# Reading side-chain swaps in a minibinder for a DUF3297 family protein

The starting design is an 80-residue minibinder that lays a four-stranded sheet against a mostly loop-built surface of its target, a DUF3297 family protein from Rugamonas. Every structure and outcome here is computed, and none has been tested at the bench.

Target sequence: MNDTSTLPPLPDRLSVDPRSPFHNVDVLQNDIGIKINDKERRDVEEYCVSEGWIKVAAGKTLDRKGRPMLIKLTGRVEVFYK

Starting binder sequence: SKMTVEEIIEAVEKIMEKYPNEPEVYENFLFSDDIRLSIEKVGGTWYFGLRKDGRLVGFSASNDVDEFLKKLREALEKYQ

Folding the sequences together gives this model.
Amino acid sequence: MNDTSTLPPLPDRLSVDPRSPFHNVDVLQNDIGIKINDKERRDVEEYCVSEGWIKVAAGKTLDRKGRPMLIKLTGRVEVFYK
Amino acid sequence: SKMTVEEIIEAVEKIMEKYPNEPEVYENFLFSDDIRLSIEKVGGTWYFGLRKDGRLVGFSASNDVDEFLKKLREALEKYQ
Repeated sequence: MNDTSTLPPLPDRLSVDPRSPFHNVDVLQNDIGIKINDKERRDVEEYCVSEGWIKVAAGKTLDRKGRPMLIKLTGRVEVFYK
Repeated sequence: SKMTVEEIIEAVEKIMEKYPNEPEVYENFLFSDDIRLSIEKVGGTWYFGLRKDGRLVGFSASNDVDEFLKKLREALEKYQ
């Protein structure tokens, strides 16, 4: 049985949406910090480091599953475990 | 009209007991005037999303029920 205490490497792209192909439960079980243009954001729904963007809620409206419409913000993205 | 932290935890526990073998579960709760909680089960993993005015302010995913409930309680207590 493998050791489960090791943190997985942070992926290039990650989504909090469990139906996204970029969802990763092993990573998301940990606290993750995300910066764009040297400013930390705490409301990030998805990021991509190599493409340089994050996605955040576009407004207050949520669909029936409680998920917002998203807007892409471009910039230099850094991610780290807290 | 708002649910307390304890009421939400109890409701989530009942959902987990009611649907132990369901592959997907979804529930949504109004925690306060501007804070909504989503609870999902997908692929054997439980997720919560806590959103204030649509913006994500709390999130966790866990396949351990006790750990999930602990994190959920901690997140809700920040906004009570």

The binder's Glu40 forms salt bridges with target Arg19 and Arg67, and its Arg51 pairs with target Glu45. Binder Tyr26 hydrogen-bonds to the target backbone from Arg64 to Gly66, while Val42, Tyr47, Leu56 and Phe59 cover a patch that includes target Val16, Pro18 and Leu28.

Each variant is compared with the reference, the best design so far. Swaps are always in the binder, and target residues are marked as such.

## Tyrosine in place of Phe29, glutamine in place of Glu40, isoleucine in place of Phe59

Problem: What comes of changing strands 1, 2 and 4 together?

Solution: Predicted binding is reduced, with no reliable pose. In the reference, Phe29 has no steady contact, Glu40 pairs with two target arginines, and Phe59 touches target Val16 and Leu28. Glutamine gives up the charge, but no one swap can be blamed.

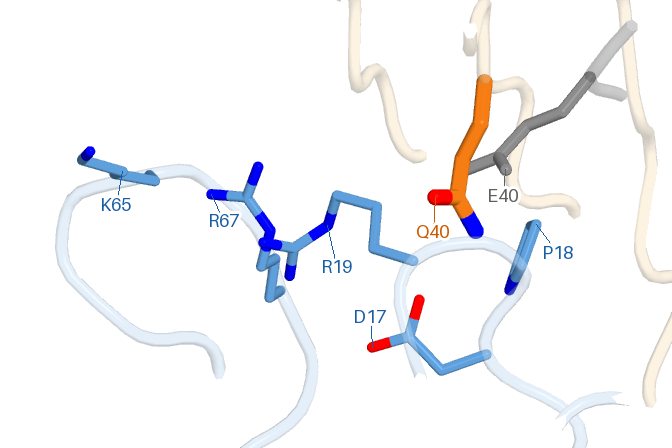
Glutamine in place of Glu40 near target Arg19 and Arg67, with the old side chain gray, the new one orange and target residues blue. Each close-up shows one of several predicted models, with close polar atoms joined by dashes; the text follows the consensus of the predictions, so the two can differ.

## Glutamine in place of Glu40, glutamate in place of Asp53

Problem: Can one acid go from strand 2 while another lengthens in a loop?

Solution: The pair is predicted to be deleterious. Glu53 gains a salt bridge with target Lys60, which Asp53 only rests against. Gln40, however, trades both arginine bridges for contact with target Pro18, and that may cost more than the new bridge returns.

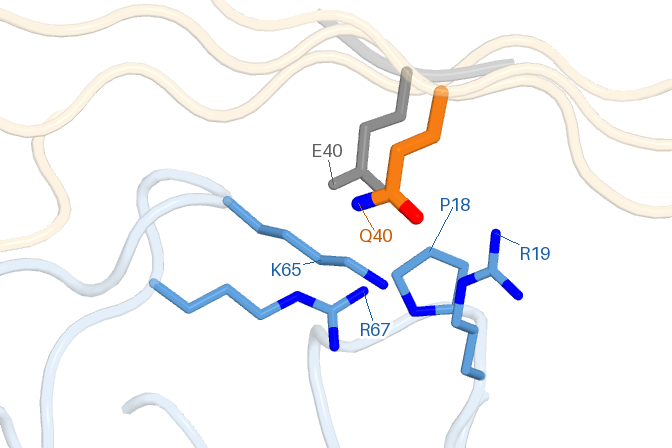
Glutamine in place of Glu40, beside target Pro18, Arg19 and Arg67.

## Serine in place of Gly54, arginine in place of Ala61

Problem: Is there room for larger residues in a loop and on strand 4?

Solution: The variant is predicted to be severely damaging and has no trustworthy pose. Gly54 originally grazes target Lys60 and its neighbors, and Ala61 grazes target Val25, Leu28 and Gln29. Crowding at either site is possible but unproven.

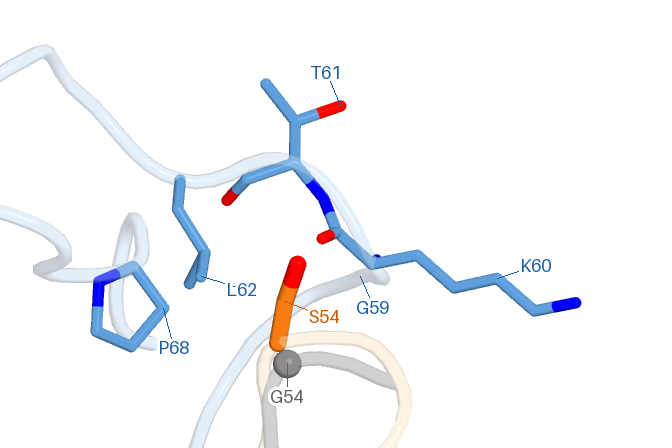
Serine in place of Gly54, laid onto the earlier pose near target Lys60, Leu62 and Pro68.

## Lysine in place of Arg51, valine in place of Phe59

Problem: Do strands 3 and 4 accept swaps that preserve charge and hydrophobicity?

Solution: Predicted binding is greatly reduced, and the model cannot place the binder reliably. Arg51 reaches both target Glu45 and the backbone of target Gly66, a double role lysine may struggle to fill. Valine also offers less nonpolar surface than Phe59.

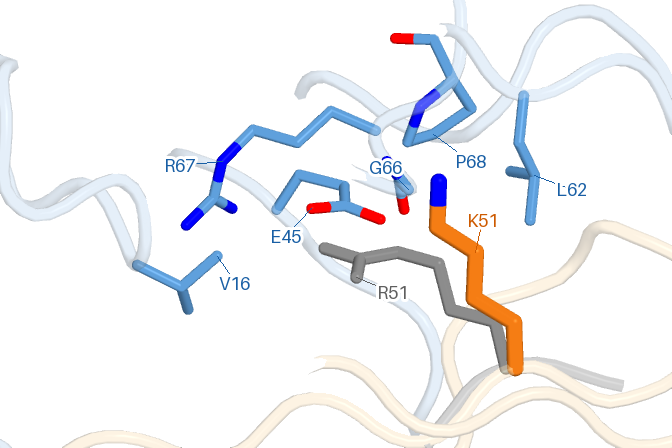
Lysine in place of Arg51, laid onto the earlier pose near target Glu45 and Gly66.

## Glutamate in place of Arg36 and Arg51, phenylalanine in place of Glu40, histidine in place of Phe59

Problem: How does the sheet respond to redrawn charges across strands 2 to 4?

Solution: The set is predicted to be strongly deleterious, leaving the pose uncertain. Glu51 would face its former partner, target Glu45, with like charge, and Phe40 cannot form salt bridges. Arg36's contact with target Leu62 and Phe59's nonpolar packing are also at risk.

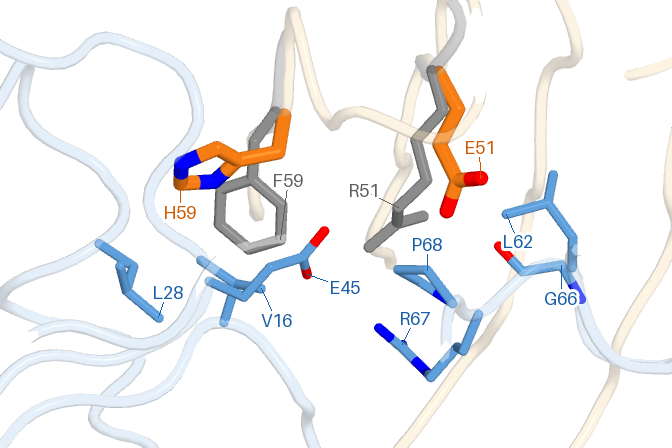
Glutamate in place of Arg51 and histidine in place of Phe59, laid onto the earlier pose near target Val16, Leu28 and Glu45.

## Glutamine in place of Tyr26, leucine in place of Asn63, asparagine in place of Lys71

Problem: What follows from changes to strand 1, a loop and helix 2?

Solution: Predicted binding is sharply reduced, without a dependable pose. In the reference, Tyr26 lies against target Arg64 and Lys65, Lys71 hydrogen-bonds to the backbone of target Gln29, and Asn63 merely brushes that residue. Losing the ring or the lysine's reach could matter.

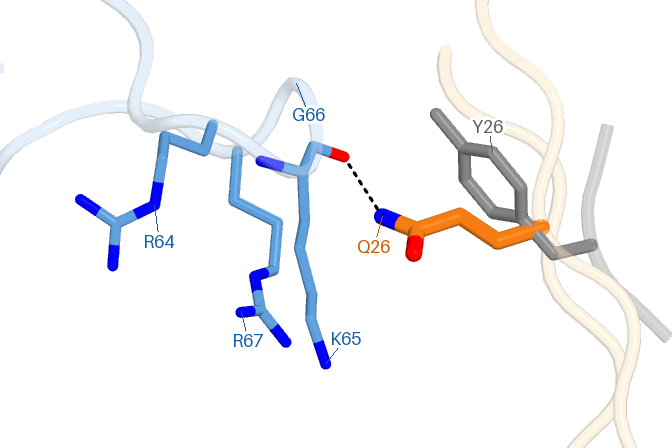
Glutamine in place of Tyr26, beside the target loop from Arg64 to Arg67.

## Aspartate in place of Glu40, asparagine in place of Asp53

Problem: What if the strand 2 acid shortens and a loop acid turns neutral?

Solution: This is predicted to be damaging, and no convincing pose emerges. Aspartate may fall short of the arginines that Glu40 reaches, while Asn53 removes a negative charge beside target Lys60.

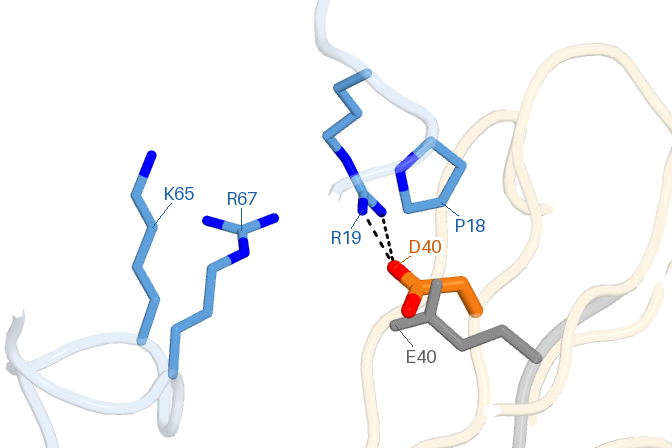
Aspartate in place of Glu40, near target Arg19 and Arg67.

## Asparagine in place of Tyr26, tyrosine in place of Glu40, leucine in place of Val42, lysine in place of Arg55

Problem: How does a redistribution of bulk over strands 1, 2 and 4 fare?

Solution: Predicted binding is reduced. Asn26 loses the tyrosine's backbone hydrogen bonds and only skims target Lys65. Tyr40 exchanges its salt bridges for contact with target Pro18. Leu42 still meets Pro18 and Lys55 still pairs with target Asp43, making the first two swaps likelier causes.

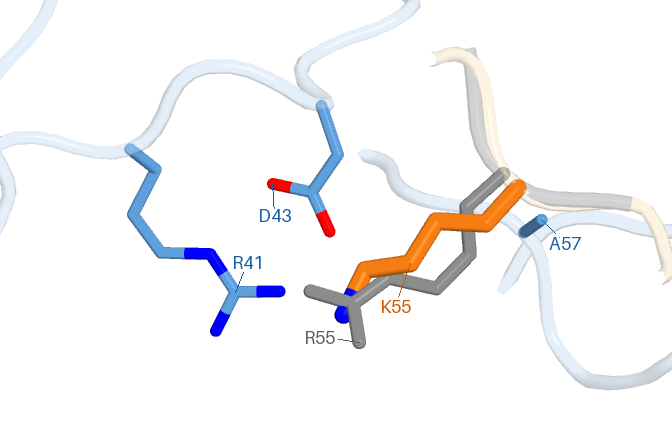
Lysine in place of Arg55, near target Arg41 and Asp43.

## Glutamate in place of Leu30, isoleucine in place of Phe59, aspartate in place of Ser60, serine in place of Asn63

Problem: What happens when strand 4 changes along with strand 1 and a loop?

Solution: The combination is predicted to be highly beneficial and becomes the reference. The pose shifts. Ile59 leaves target Val16, packs against target Leu28 and Gln29, and makes a backbone hydrogen bond to Gln29. Asp60 hydrogen-bonds to the same glutamine, where serine had no steady partner.

Glu30 and Ser63 make no lasting contact. Elsewhere, Tyr26 settles against target Gly66 and Arg67, and Glu24 loses a salt bridge to target Arg19. The new hold on Gln29 plausibly helps, although Ile59 also appears in the first, weaker variant and cannot be credited alone.

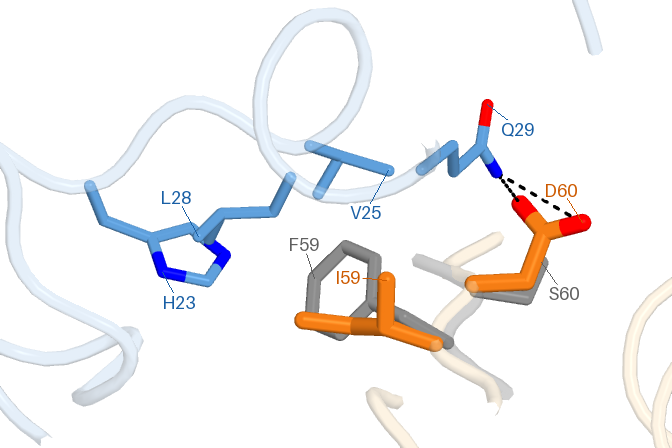
Isoleucine in place of Phe59 and aspartate in place of Ser60 near target Leu28 and Gln29, with the old binder laid onto the new pose.

## Proline in place of Glu24, leucine in place of Arg36, glutamate in place of Asp60

Problem: Can strands 1 and 2 shed charges while the strand 4 acid lengthens?

Solution: Predicted binding is heavily reduced, and the placement is doubtful. Glu24 hardly touches target Arg19, but proline could distort its strand. Glu60 may overshoot target Gln29. Any relief from removing Arg36's positive charge near target Lys60 is evidently insufficient.

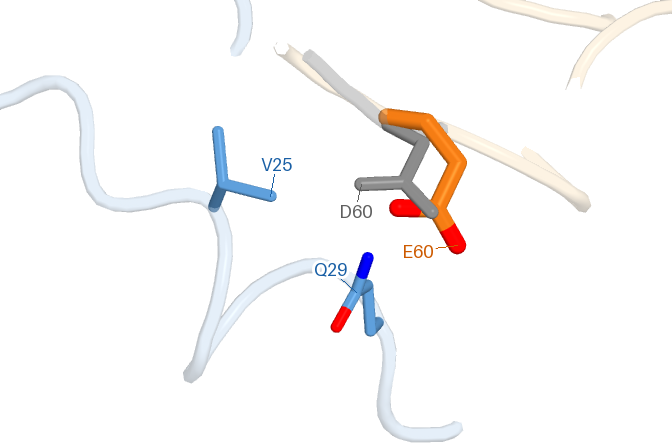
Glutamate in place of Asp60, laid onto the earlier pose near target Val25 and Gln29.

## Isoleucine in place of Val57, lysine in place of Ala61, aspartate in place of Val65

Problem: What do two larger residues on strand 4 and an acid in helix 2 bring?

Solution: Together they are predicted to be advantageous, and all three are carried forward. Lys61 packs against target Val25, which alanine only grazes, presumably using its hydrocarbon stem. Length alone is no guarantee, given the earlier Arg61 variant. Positions 57 and 65 have no steady contact before or after.

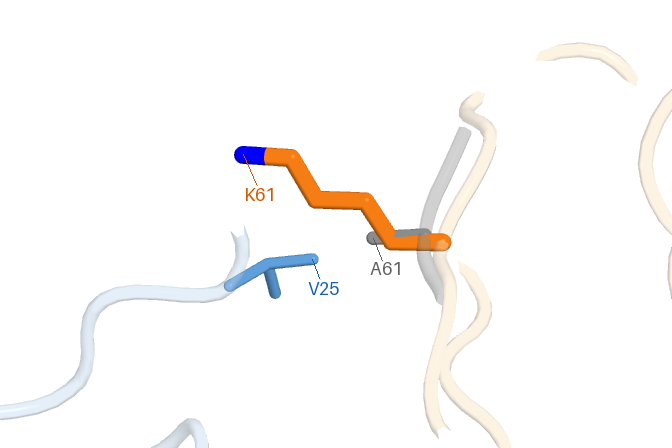
Lysine in place of Ala61, beside target Val25.

## Aspartate in place of Glu24 and Asn28, glutamine in place of Glu40, alanine in place of Val42

Problem: Can negative charge move from strand 2 to strand 1 as a valine shrinks?

Solution: The variant is predicted to be very damaging. Asp24 takes over the salt bridges to target Arg19 and Arg67 that Gln40 gives up. But Asp28 loses the asparagine's hydrogen bond to the backbone of target Gly66, and Ala42 scarcely reaches target Pro18 and Arg19. Relocated bridges apparently cannot offset the losses.

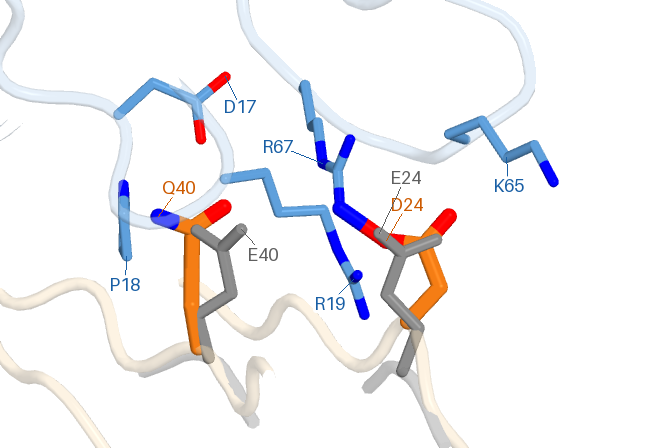
Glutamine in place of Glu40 and aspartate in place of Glu24, near target Arg19 and Arg67.

## Isoleucine in place of Lys2, alanine in place of Gly49

Problem: Do swaps near the N-terminus and within strand 3 matter?

Solution: Predicted binding is improved, making this the reference. Neither position touches the target steadily, before or after, so contacts do not explain the gain. Alanine might steady the strand, being less flexible than glycine.

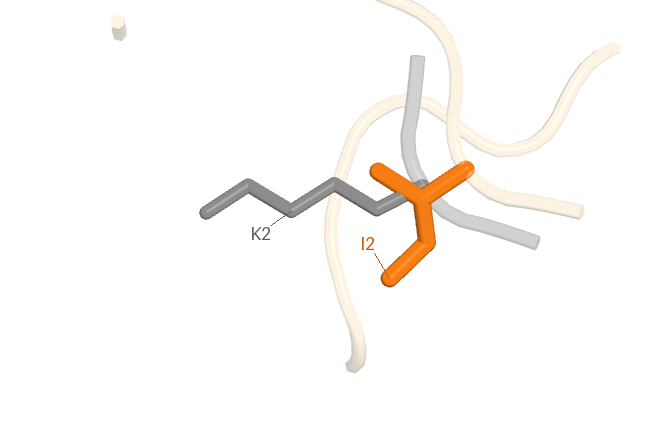
Isoleucine in place of Lys2, with no target residue close enough to draw.

## Phenylalanine in place of Tyr26 and Tyr47, serine in place of Glu40, alanine in place of Gly54

Problem: What if two rings lose their hydroxyls, strand 2 loses an acid and a loop gains a methyl?

Solution: The set is predicted to be neutral, so the reference stays. Phe26 still lies on target Gly66 and Arg67, and Phe47 on target Pro18, His23 and Val25, suggesting the rings matter more than the hydroxyls. Ala54 gains contact with target Asp43.

Ser40 loses both salt bridges but also escapes the like charge of target Asp17. Those bridges are therefore not indispensable in this setting.

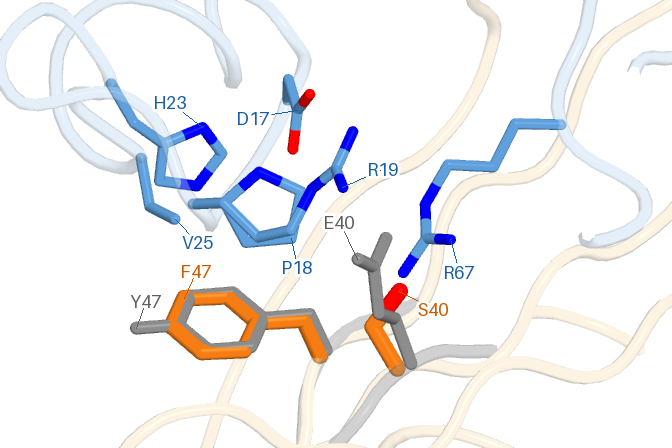
Phenylalanine in place of Tyr47 and serine in place of Glu40, near target Pro18, Arg19, His23 and Val25.

## Tryptophan in place of Glu40, valine in place of Tyr47, phenylalanine in place of Arg51

Problem: Can aromatic bulk be rearranged across strands 2 and 3?

Solution: Predicted binding is reduced. Trp40 trades salt bridges for a hydrogen bond to target Asp17 and packing on target Pro18 and Arg19. Val47 keeps Pro18 but loses target His23 and Val25. Phe51 touches target Val16 and Glu45 without a salt bridge, which Arg36 now supplies. The missing ring at 47 may contribute.

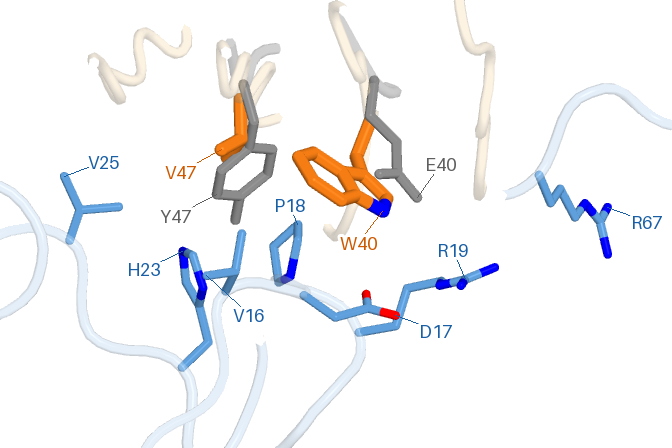
Tryptophan in place of Glu40 and valine in place of Tyr47, near target Asp17, Pro18, His23 and Val25.

## Threonine in place of Tyr26, tyrosine in place of Leu56

Problem: What results from removing a ring on strand 1 and adding one on strand 4?

Solution: The pair is predicted to be strongly deleterious. Thr26 keeps target Gly66 but loses target Arg67. Tyr56 retains target Val16 and hydrogen-bonds to target Glu45, yet gives up target Leu28. The lost packing seems to outweigh the added bond.

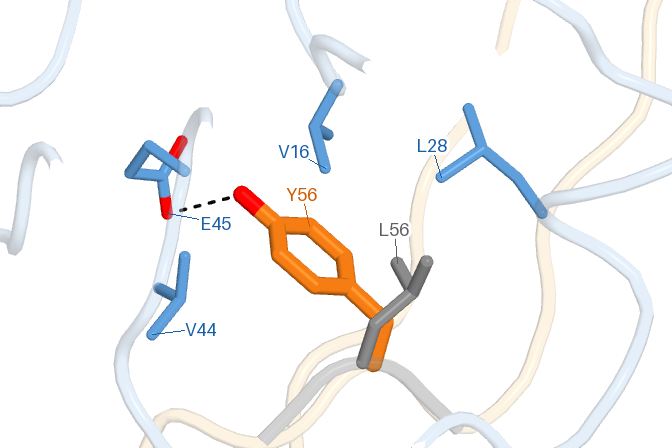
Tyrosine in place of Leu56, near target Val16, Leu28 and Glu45.

## What the target asks of a binder

The best design carries Ile2, Glu30, Ala49, Ile57, Ile59, Asp60, Lys61, Ser63 and Asp65. Its modelled interface is confident, and its predicted binding is greatly improved over the start.

Final binder sequence: SIMTVEEIIEAVEKIMEKYPNEPEVYENFEFSDDIRLSIEKVGGTWYFALRKDGRLIGIDKSSDDDEFLKKLREALEKYQ

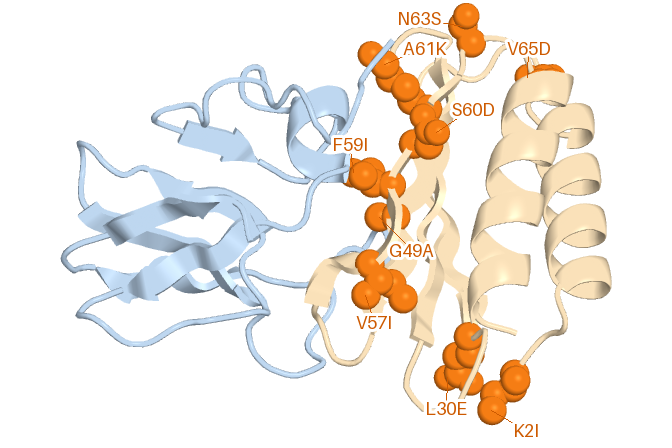
The final complex, with the target pale blue, the binder pale orange and side chains that differ from the start as orange spheres.

The predictions favor aromatic rings at binder position 26, against target Gly66 and Arg67, and at 47, over target Pro18, His23 and Val25. They favor medium aliphatic residues alongside: Val42 on target Pro18, Leu56 on target Val16 and Leu28, and Ile59 on target Leu28 and Gln29. Asp60 hydrogen-bonds to that glutamine, and Lys61 covers target Val25.

Among charged partners, the predictions favor Arg51 opposite target Glu45. Glu40 suits target Arg19 and Arg67, though serine is tolerated there in one combination.

Variants with nonaromatic residues at 26 or 47, large rings at 40 or 56, or a replacement for Arg51 all fare worse in prediction. Since every variant combines several swaps, these are patterns to avoid, with each residue's share unresolved.